# Editing a minibinder against carbon monoxide dehydrogenase

A methionine projects from a helix of the target, and phenylalanine, isoleucine and valine side chains of the starting binder gather around it. The target is carbon monoxide dehydrogenase from Bacteroidota, possibly a single domain of it. The binder has 77 residues, forming two helices and a trailing loop. Every structure and every shift in binding described here is a computed prediction, unchecked by experiment.

Target sequence: MELTGSHVLQAPVQKIWDLILNPEFLAKVTPGISRLEQESGDLYKAIAEIKIGPVHGKFEGSAELTDKVEHESFVLKVTQNSKIGNVEADIKMLMKPTENNETELSFDGVANMSGLLARTGNRVMSGVANTLTKQFFSNFEKELQNH

Starting binder: SEESEESESAEAQLQRQLEEQMEEMREEVEEEVREERRRKGLNEEEVRELLEEILREFYGIVAFLSLFGGMAAFDHQ

Predicted starting complex, target first:
Amino acid sequence: MELTGSHVLQAPVQKIWDLILNPEFLAKVTPGISRLEQESGDLYKAIAEIKIGPVHGKFEGSAELTDKVEHESFVLKVTQNSKIGNVEADIKMLMKPTENNETELSFDGVANMSGLLARTGNRVMSGVANTLTKQFFSNFEKELQNH
Amino acid sequence: SEESEESESAEAQLQRQLEEQMEEMREEVEEEVREERRRKGLNEEEVRELLEEILREFYGIVAFLSLFGGMAAFDHQ
């Protein structure tokens, strides 16, 4: 499953870099995430509290940022293991300044699921994921106005 | 979608779309869990626990992957 996208954000790259690596900011703009805790260096624990339609609950997961090049790029590694399957994802994020003092933020990665998660994931995930991504960038632009 | 004259903000439209898609996801997961019940002979409590675990895992995965906006496109299956 490929994970790709890009979005132009109305702020300079230094500001986008500082905000996107700020756990409090990320939690505010990421739908479904209530808290991100930096556990050690670039390892994060995310706590999601989701009440969307008939589904609600608390979730925990972990993410690691690697290969950081300040104001340019990093790799996000996500791993979740469960009795019903595993998820592994590697997503490279790239930031490029544009001529209008804006930033093109782009992502390129692969996510792999196994077990029962893999059997159901492809039918159900793409629509939800796409909508959450749109919410993320909408929230990001709104929070830029507050910084 | 109702034919009302009211217009919604872009945020409200995305939230409503998300809620509809989450309901569709629940229905599809329930169907898959029924098939798993047949394969493995799960009782009703095991079915309920499996459904809840799958939904929790999918929400967590999607929330994590939507960090940094990483879910814009998928390969077709």
């Amino acid at each position: 499953m490929e994970l790709t996208g890009s979005h132009v954000l109305q702020a300079p790259v230094q500001k986008i870099w500082d905000l996107i690596l700020n756990p409090e900011f990320l939690a505010k703009v990421t739908p479904g995430i209530s808290r991100l805790e930096q556990e050690s260096g670039d390892l994060y624990k995310a706590i999601a509290e989701i009440k969307i339609g008939p589904v609600h609950g608390k979730f925990e997961g972990s993410a690691e940022l690697t290969d950081k090049v300040e104001h340019e790029s990093f790799v996000l590694k996500v791993t979740q293991n469960s009795k019903i399957g595993n998820v592994e994802a590697d997503i490279k994020m790239l930031m490029k300044p544009t001529e209008n003092n804006e930033t093109e933020l782009s992502f390129d990665g692969v996510a792999n699921m196994s077990g029962l998660l893999a059997r159901t994931g492809n039918r159900v995930m793409s629509g939800v994921a796409n909508t959450l991504t749109k919410q993320f960038f909408s929230n990001f632009e709104k929070e830029l106005q507050n910084h | 979608s109702e034919e009302s004259e009211e217009s919604e903000s872009a945020e409200a439209q995305l939230q409503r779309q998300l809620e509809e898609q989450m309901e569709e996801m629940r229905e599809e997961v329930e169907e898959e869990v029924r098939e798993e019940r047949r394969r493995k002979g799960l009782n009703e409590e095991e079915v309920r626990e499996l459904l809840e675990e799958i939904l929790r895992e999918f929400y967590g995965i999607v929330a994590f992957l939507s960090l940094f906006g990483g879910m814009a496109a998928f390969d077709h299956q």

That methionine is the target's M125. Each mutant is made from, and compared with, the best design so far, and every edit is to the binder.

## Mutant 1: I61→N

I61→N is predicted to be damaging. In the second helix, I61 lies against target Q80, V87, L117 and M125. Putting an amide among these mostly nonpolar neighbors may be costly in this design, but the mutant's placement is too uncertain to show why. The starting design stays.

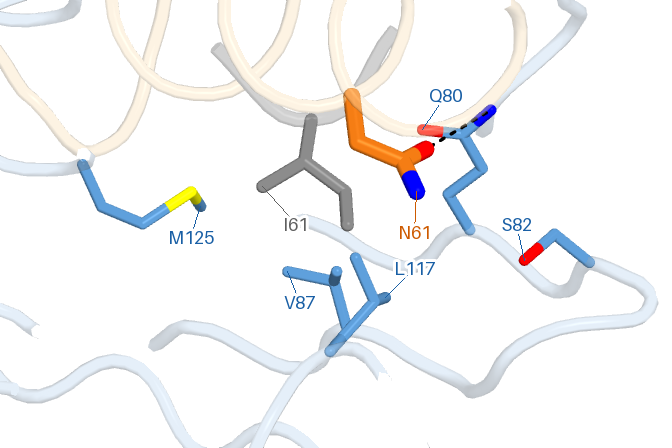
I61→N near target Q80, V87, L117 and M125, with the old side chain in gray, the new one in orange and target residues in blue. In every panel, a dashed line is a polar contact in that particular model; only those that persist from model to model count as bonds in the text.

## Mutant 2: R56→I + F64→L

R56→I + F64→L is predicted to be advantageous. Both sit in the second helix, facing target strands. R56 touches target F59, whereas isoleucine reaches I50, V55 and G57. Leucine at 64 gives up target A46, E60 and Q80, keeps G61 and gains F59 and V78. Aliphatic side chains plausibly suit this greasy surface, though neither edit is tested alone. Both carry forward.

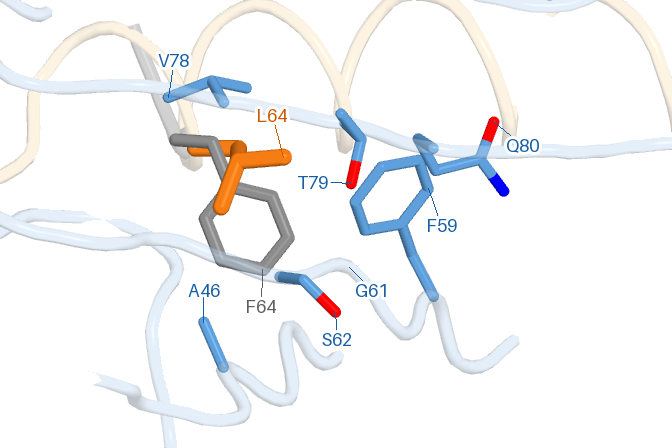
F64→L beside target A46, F59, G61, V78 and Q80.

## Mutant 3: G70→A

G70→A is predicted to be tolerated, leaving binding about level. The loop glycine only grazes target I91, M93 and F107, and the added methyl settles against I91 and F107. Elsewhere, binder E57 loses a hydrogen bond to target Q80. The edit is not kept.

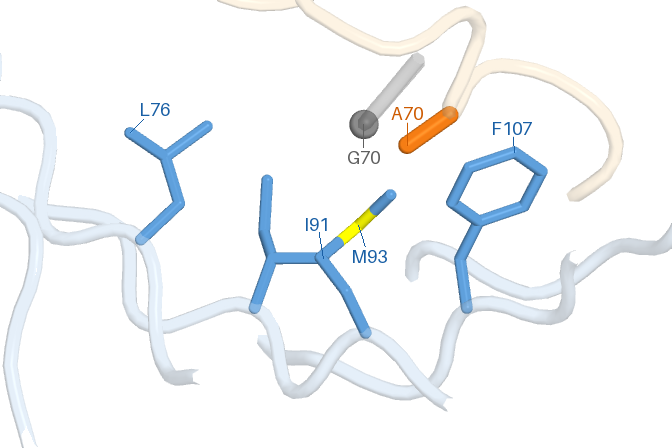
G70→A near target I91, M93 and F107.

## Mutant 4: V62→A

Alone, V62→A is predicted to be advantageous. Valine meets target M125, V128, A129 and L132, while alanine retains only A129. Binder S66 regains contact with target L132, and binder I61 leaves L117. The smaller side chain may let the two helices sit together more comfortably. This becomes the best design so far.

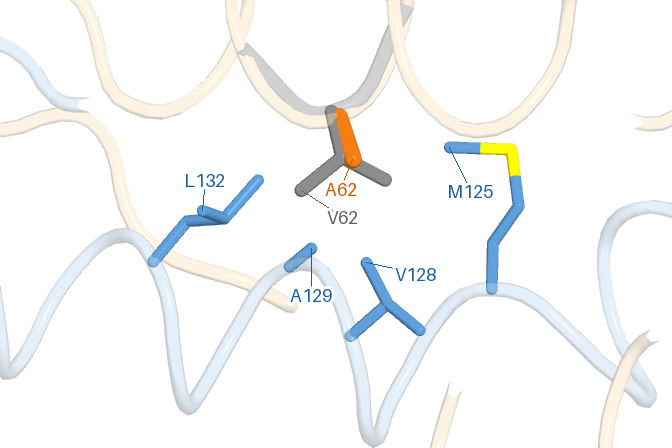
V62→A facing target M125, V128, A129 and L132.

## Mutant 5: S66→H + G69→I

The pair S66→H + G69→I is predicted to be tolerated. Serine, ending the second helix, touches target L132, and histidine adds hydrogen bonds to T133 and the A129 backbone. In the loop, isoleucine rests on target F74, I91, M93 and F107, where glycine makes little contact. Binder Q21 loses its hydrogen bonds, which may offset these gains. Neither edit is kept.

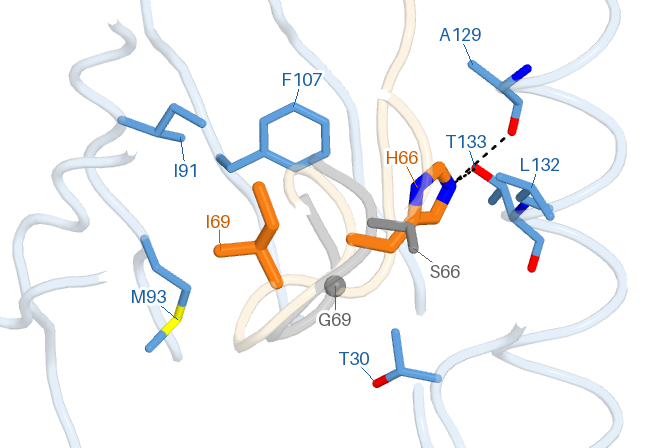
S66→H + G69→I among target I91, M93, F107, A129, L132 and T133.

## Mutant 6: M25→L + A63→V

With M25→L + A63→V, the prediction is a tolerated change. In the first helix, M25 spans target V124, M125 and V128, but leucine reaches only V124. Valine at 63 meets target I33 just as alanine does, so its extra bulk finds no new partner. Both are set aside.

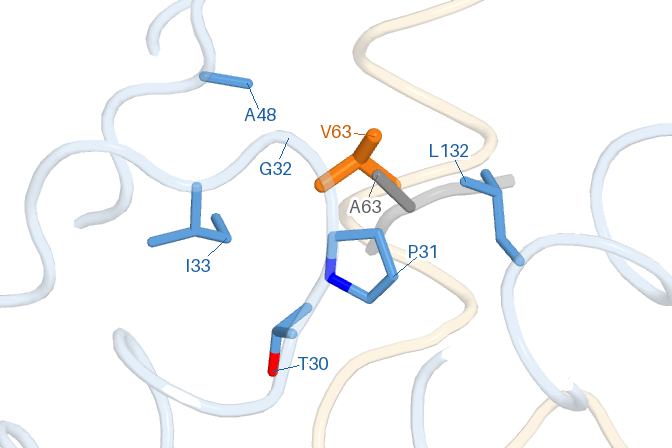
A63→V near target T30, G32 and I33.

## Mutant 7: Q21→K + F58→M

Q21→K + F58→M is predicted to be advantageous. Lysine trades the glutamine's hydrogen bonds to target G127 and T131 for simple contact with G127 and V128. F58 covers target L117, T120, G121, V124 and M125, while methionine keeps T120 and M125. A flexible chain may fit here better than a rigid ring, but the credit cannot be divided. Both edits carry forward.

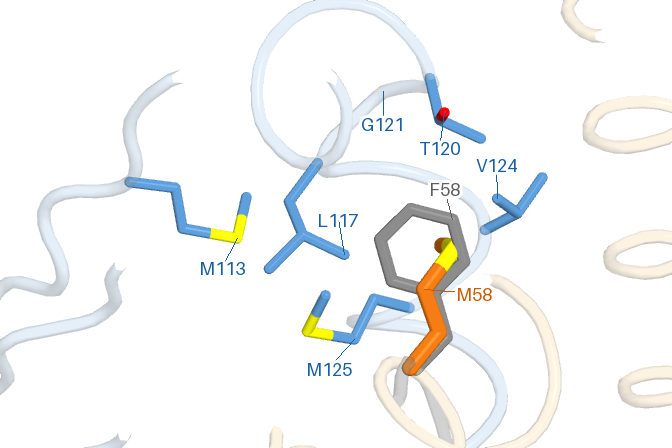
F58→M beside target L117, T120, G121, V124 and M125.

## Mutant 8: E28→A + I61→N

Together, E28→A + I61→N are predicted to be advantageous. Alanine keeps the glutamate's contact with target V124 without placing a charge beside it. N61 retains the isoleucine's neighbors, target F59, V87 and M125, and adds a hydrogen bond to Q80.

The same asparagine is predicted to damage the starting design. Intervening edits at binder 58, 62 and 64 may now let its amide find a partner, or A28 may supply the gain. Both edits are kept.

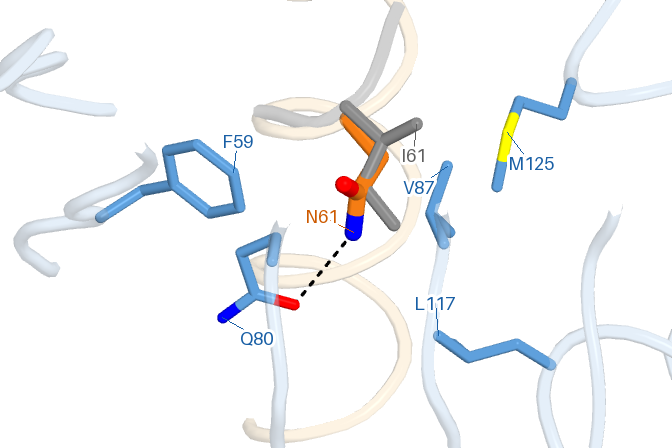
I61→N among target F59, Q80, V87 and M125.

## Mutant 9: I54→L + M71→G

I54→L + M71→G is predicted to be advantageous. Isoleucine touches target I84, and leucine extends to L116 and L117 too. In the loop, glycine gives up the methionine's contacts with target L3, S126 and A129, and hydrogen-bonds to T133 through its backbone. Better nonpolar coverage, a freer loop or both could be responsible. The pair joins the best design so far.

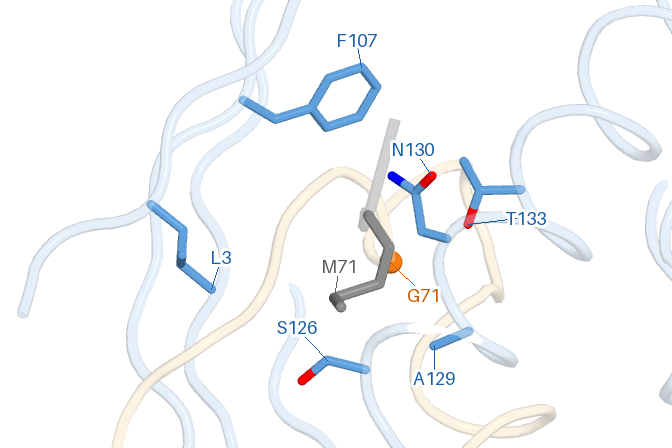
M71→G near target L3, S126, A129 and T133.

## Mutant 10: M58→W

M58→W is predicted to be damaging. Tryptophan keeps target L117 and T120, adds G121 and V124, and hydrogen-bonds to the L117 backbone, but it loses M125. Binder L54 also leaves target L117, and binder E24 loses its salt bridge with R123. The large ring probably disturbs the fit around it. Methionine stays.

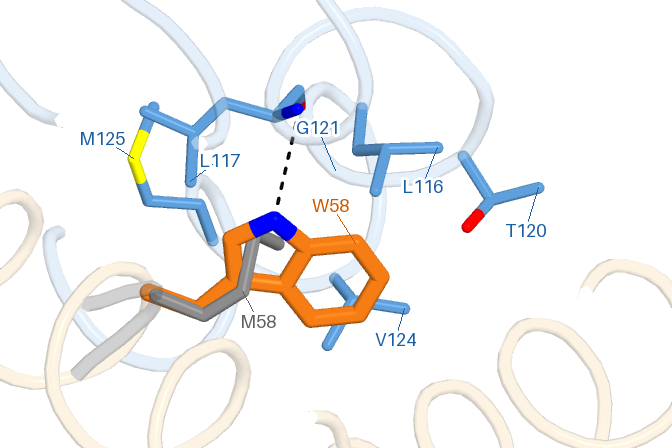
M58→W against target L117, T120, G121, V124 and M125.

## Mutant 11: V29→S + E57→H

V29→S + E57→H is predicted to be severely damaging. Position 29 only brushes target T120 with either side chain. Histidine keeps target F59 and I84 and adds S82, but lacks the glutamate's hydrogen bond to Q80. That bond also disappears in tolerated mutants, so it is unlikely to be the whole explanation.

Farther off, binder E11, L14 and Q15 lose target K142, K134 and Q135, respectively, suggesting that the first helix shifts. Either edit could be at fault, and both are dropped.

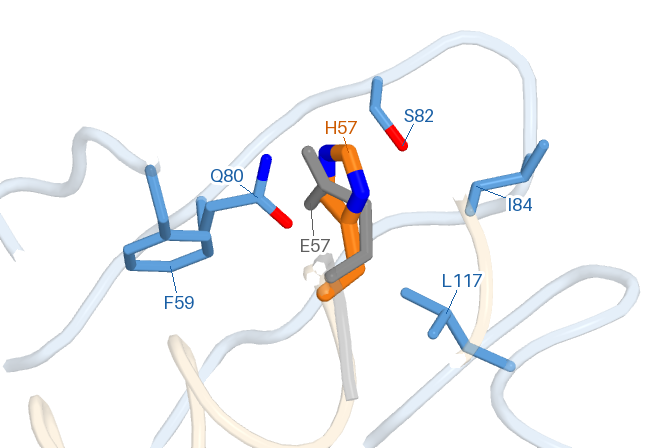
E57→H near target F59, Q80, S82 and I84.

## Mutant 12: G70→A + A73→N

These loop edits, G70→A + A73→N, are predicted to be tolerated. A70 firms up a glancing contact with target I91. A73 skims target L3 and T4, whereas N73 pairs backbone to backbone with T4, a bond that does not use its side chain. Neither is kept.

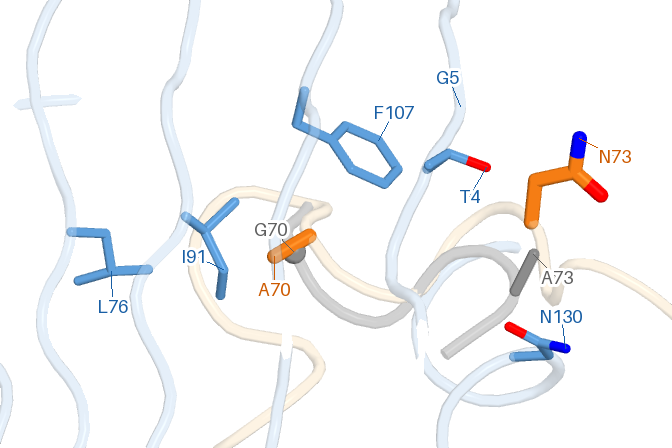
G70→A + A73→N near target T4, I91 and F107.

## Mutant 13: H76→N

H76→N is predicted to be tolerated. Near the binder's end, histidine has no lasting partner, while asparagine hydrogen-bonds to target T4. A bond on a presumably mobile tail may be worth little. Histidine stays.

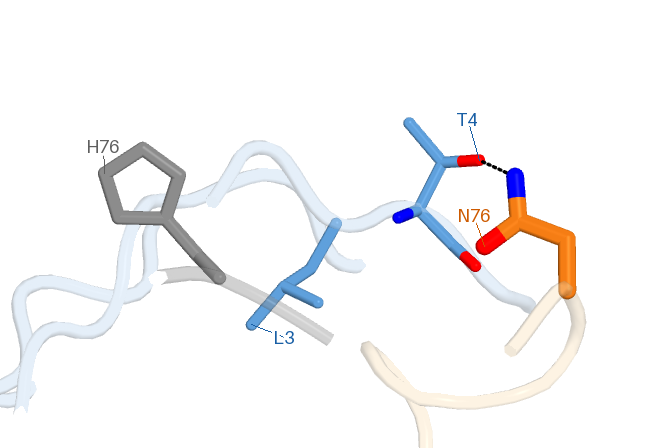
H76→N near target L3 and T4, with the old binder overlaid on the new pose.

## Mutant 14: E24→P + F74→V

For E24→P + F74→V, the predicted effect is damaging. Proline removes a salt bridge with target R123 and, lacking a backbone NH, may distort the first helix. Binder F74 rests on target L3 and A111, whereas valine only grazes E2 and T4. Either loss could matter, and neither edit is kept.

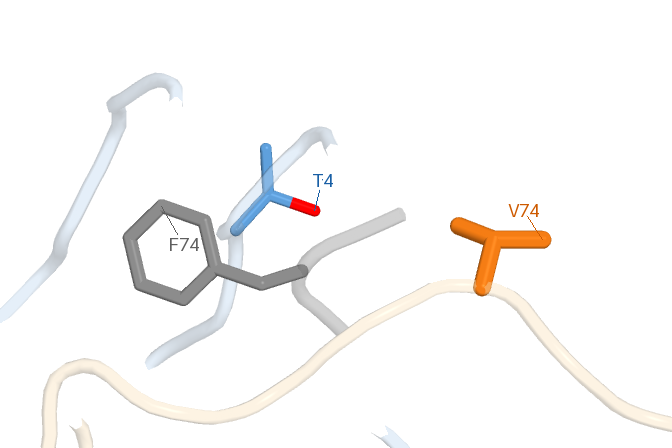
F74→V near target T4, with the old binder overlaid on the new pose.

## Mutant 15: G70→A

On its own in the current design, G70→A is again predicted to be tolerated. The methyl touches target I91 more firmly than glycine does, while binder L67 loses T30. There seems to be room for alanine but no reward, so glycine stays.

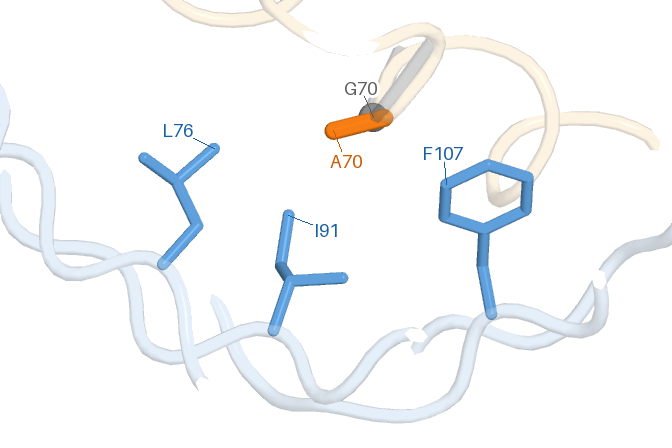
G70→A beside target L76, I91 and F107.

## Mutant 16: E2→R + A73→N

E2→R + A73→N is predicted to be tolerated. Binder position 2 stays clear of the target with either charge. Like alanine, N73 makes only fleeting contact, here with target E2, T4 and N130, and the backbone bond of mutant 12 does not recur. Both are set aside.

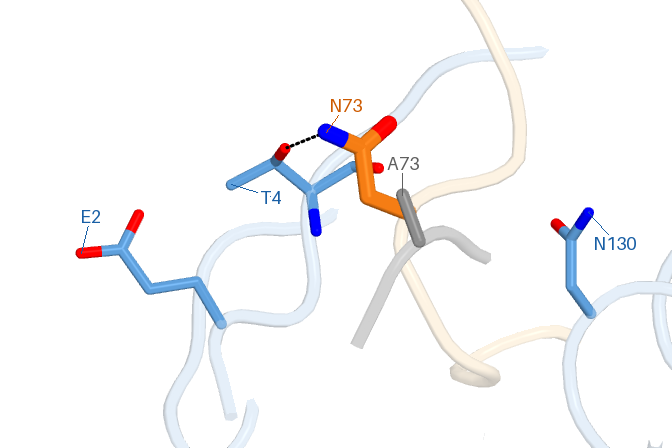
A73→N near target E2, T4 and N130.

## Mutant 17: L14→I + H76→N

The prediction for L14→I + H76→N is a tolerated change. In the first helix, isoleucine lies along target K134 and Q135 just as leucine does. N76, like histidine, finds no stable partner this time, casting doubt on its earlier hydrogen bond. Neither is kept.

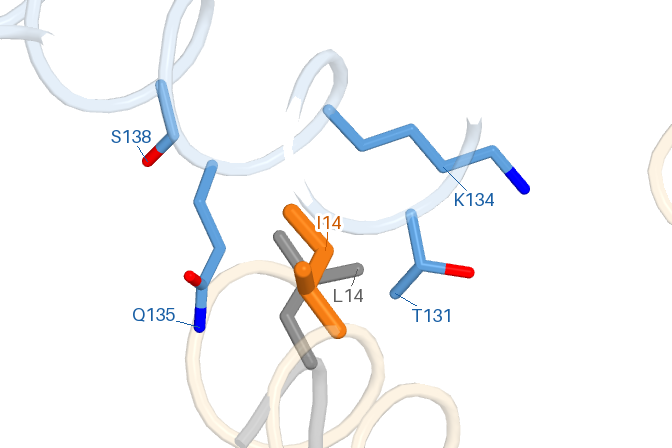
L14→I beside target T131, K134 and Q135.

## The resulting design

The best design overall is mutant 9, carrying Q21→K + E28→A + I54→L + R56→I + F58→M + I61→N + V62→A + F64→L + M71→G. It is predicted to bind far better than the start, with a confidently modelled interface.

Final binder: SEESEESESAEAQLQRQLEEKMEEMREAVEEEVREERRRKGLNEEEVRELLEELLIEMYGNAALLSLFGGGAAFDHQ

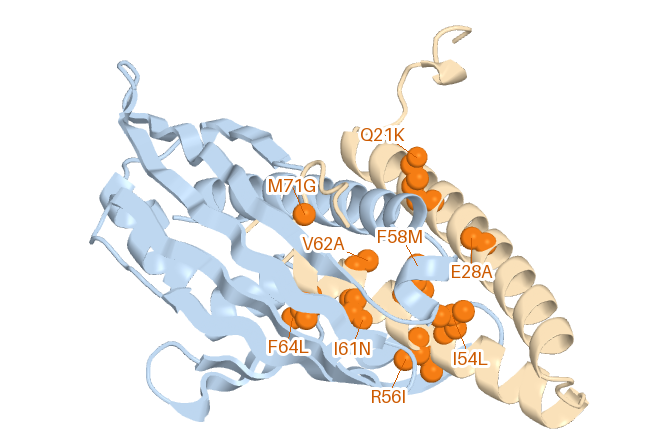
The whole final complex, with the target in pale blue, the binder in pale orange and side chains that differ from the start as orange spheres.

## What this target wants

The predictions favor a second helix with modestly sized, mostly nonpolar side chains. Binder L54 and M58 cover target I84, L116, L117 and M125, while I56 and L64 lie on the strands. Position 62, facing target V128 and A129, does better as alanine than as valine, the only gain traced to a single edit. Binder E57 and N61 offer polar partners to target Q80, though N61 is favored only in the edited design, together with A28.

Around this core, the modelled first helix lays nonpolar side chains along target V124, V128 and L132, and pairs E11, E24, E32 and E36 with target K142, R123 and R119. In the loop, binder F68 and F74 supply aromatic contacts, and G71 a backbone bond to target T133.

The predictions argue against tryptophan at 58, against E24→P + F74→V, and most strongly against V29→S + E57→H. Extra contacts from binder positions 66, 69, 70, 73 and 76 bring no predicted gain in the mutants tried. How the helices fit appears to matter more than how much they touch.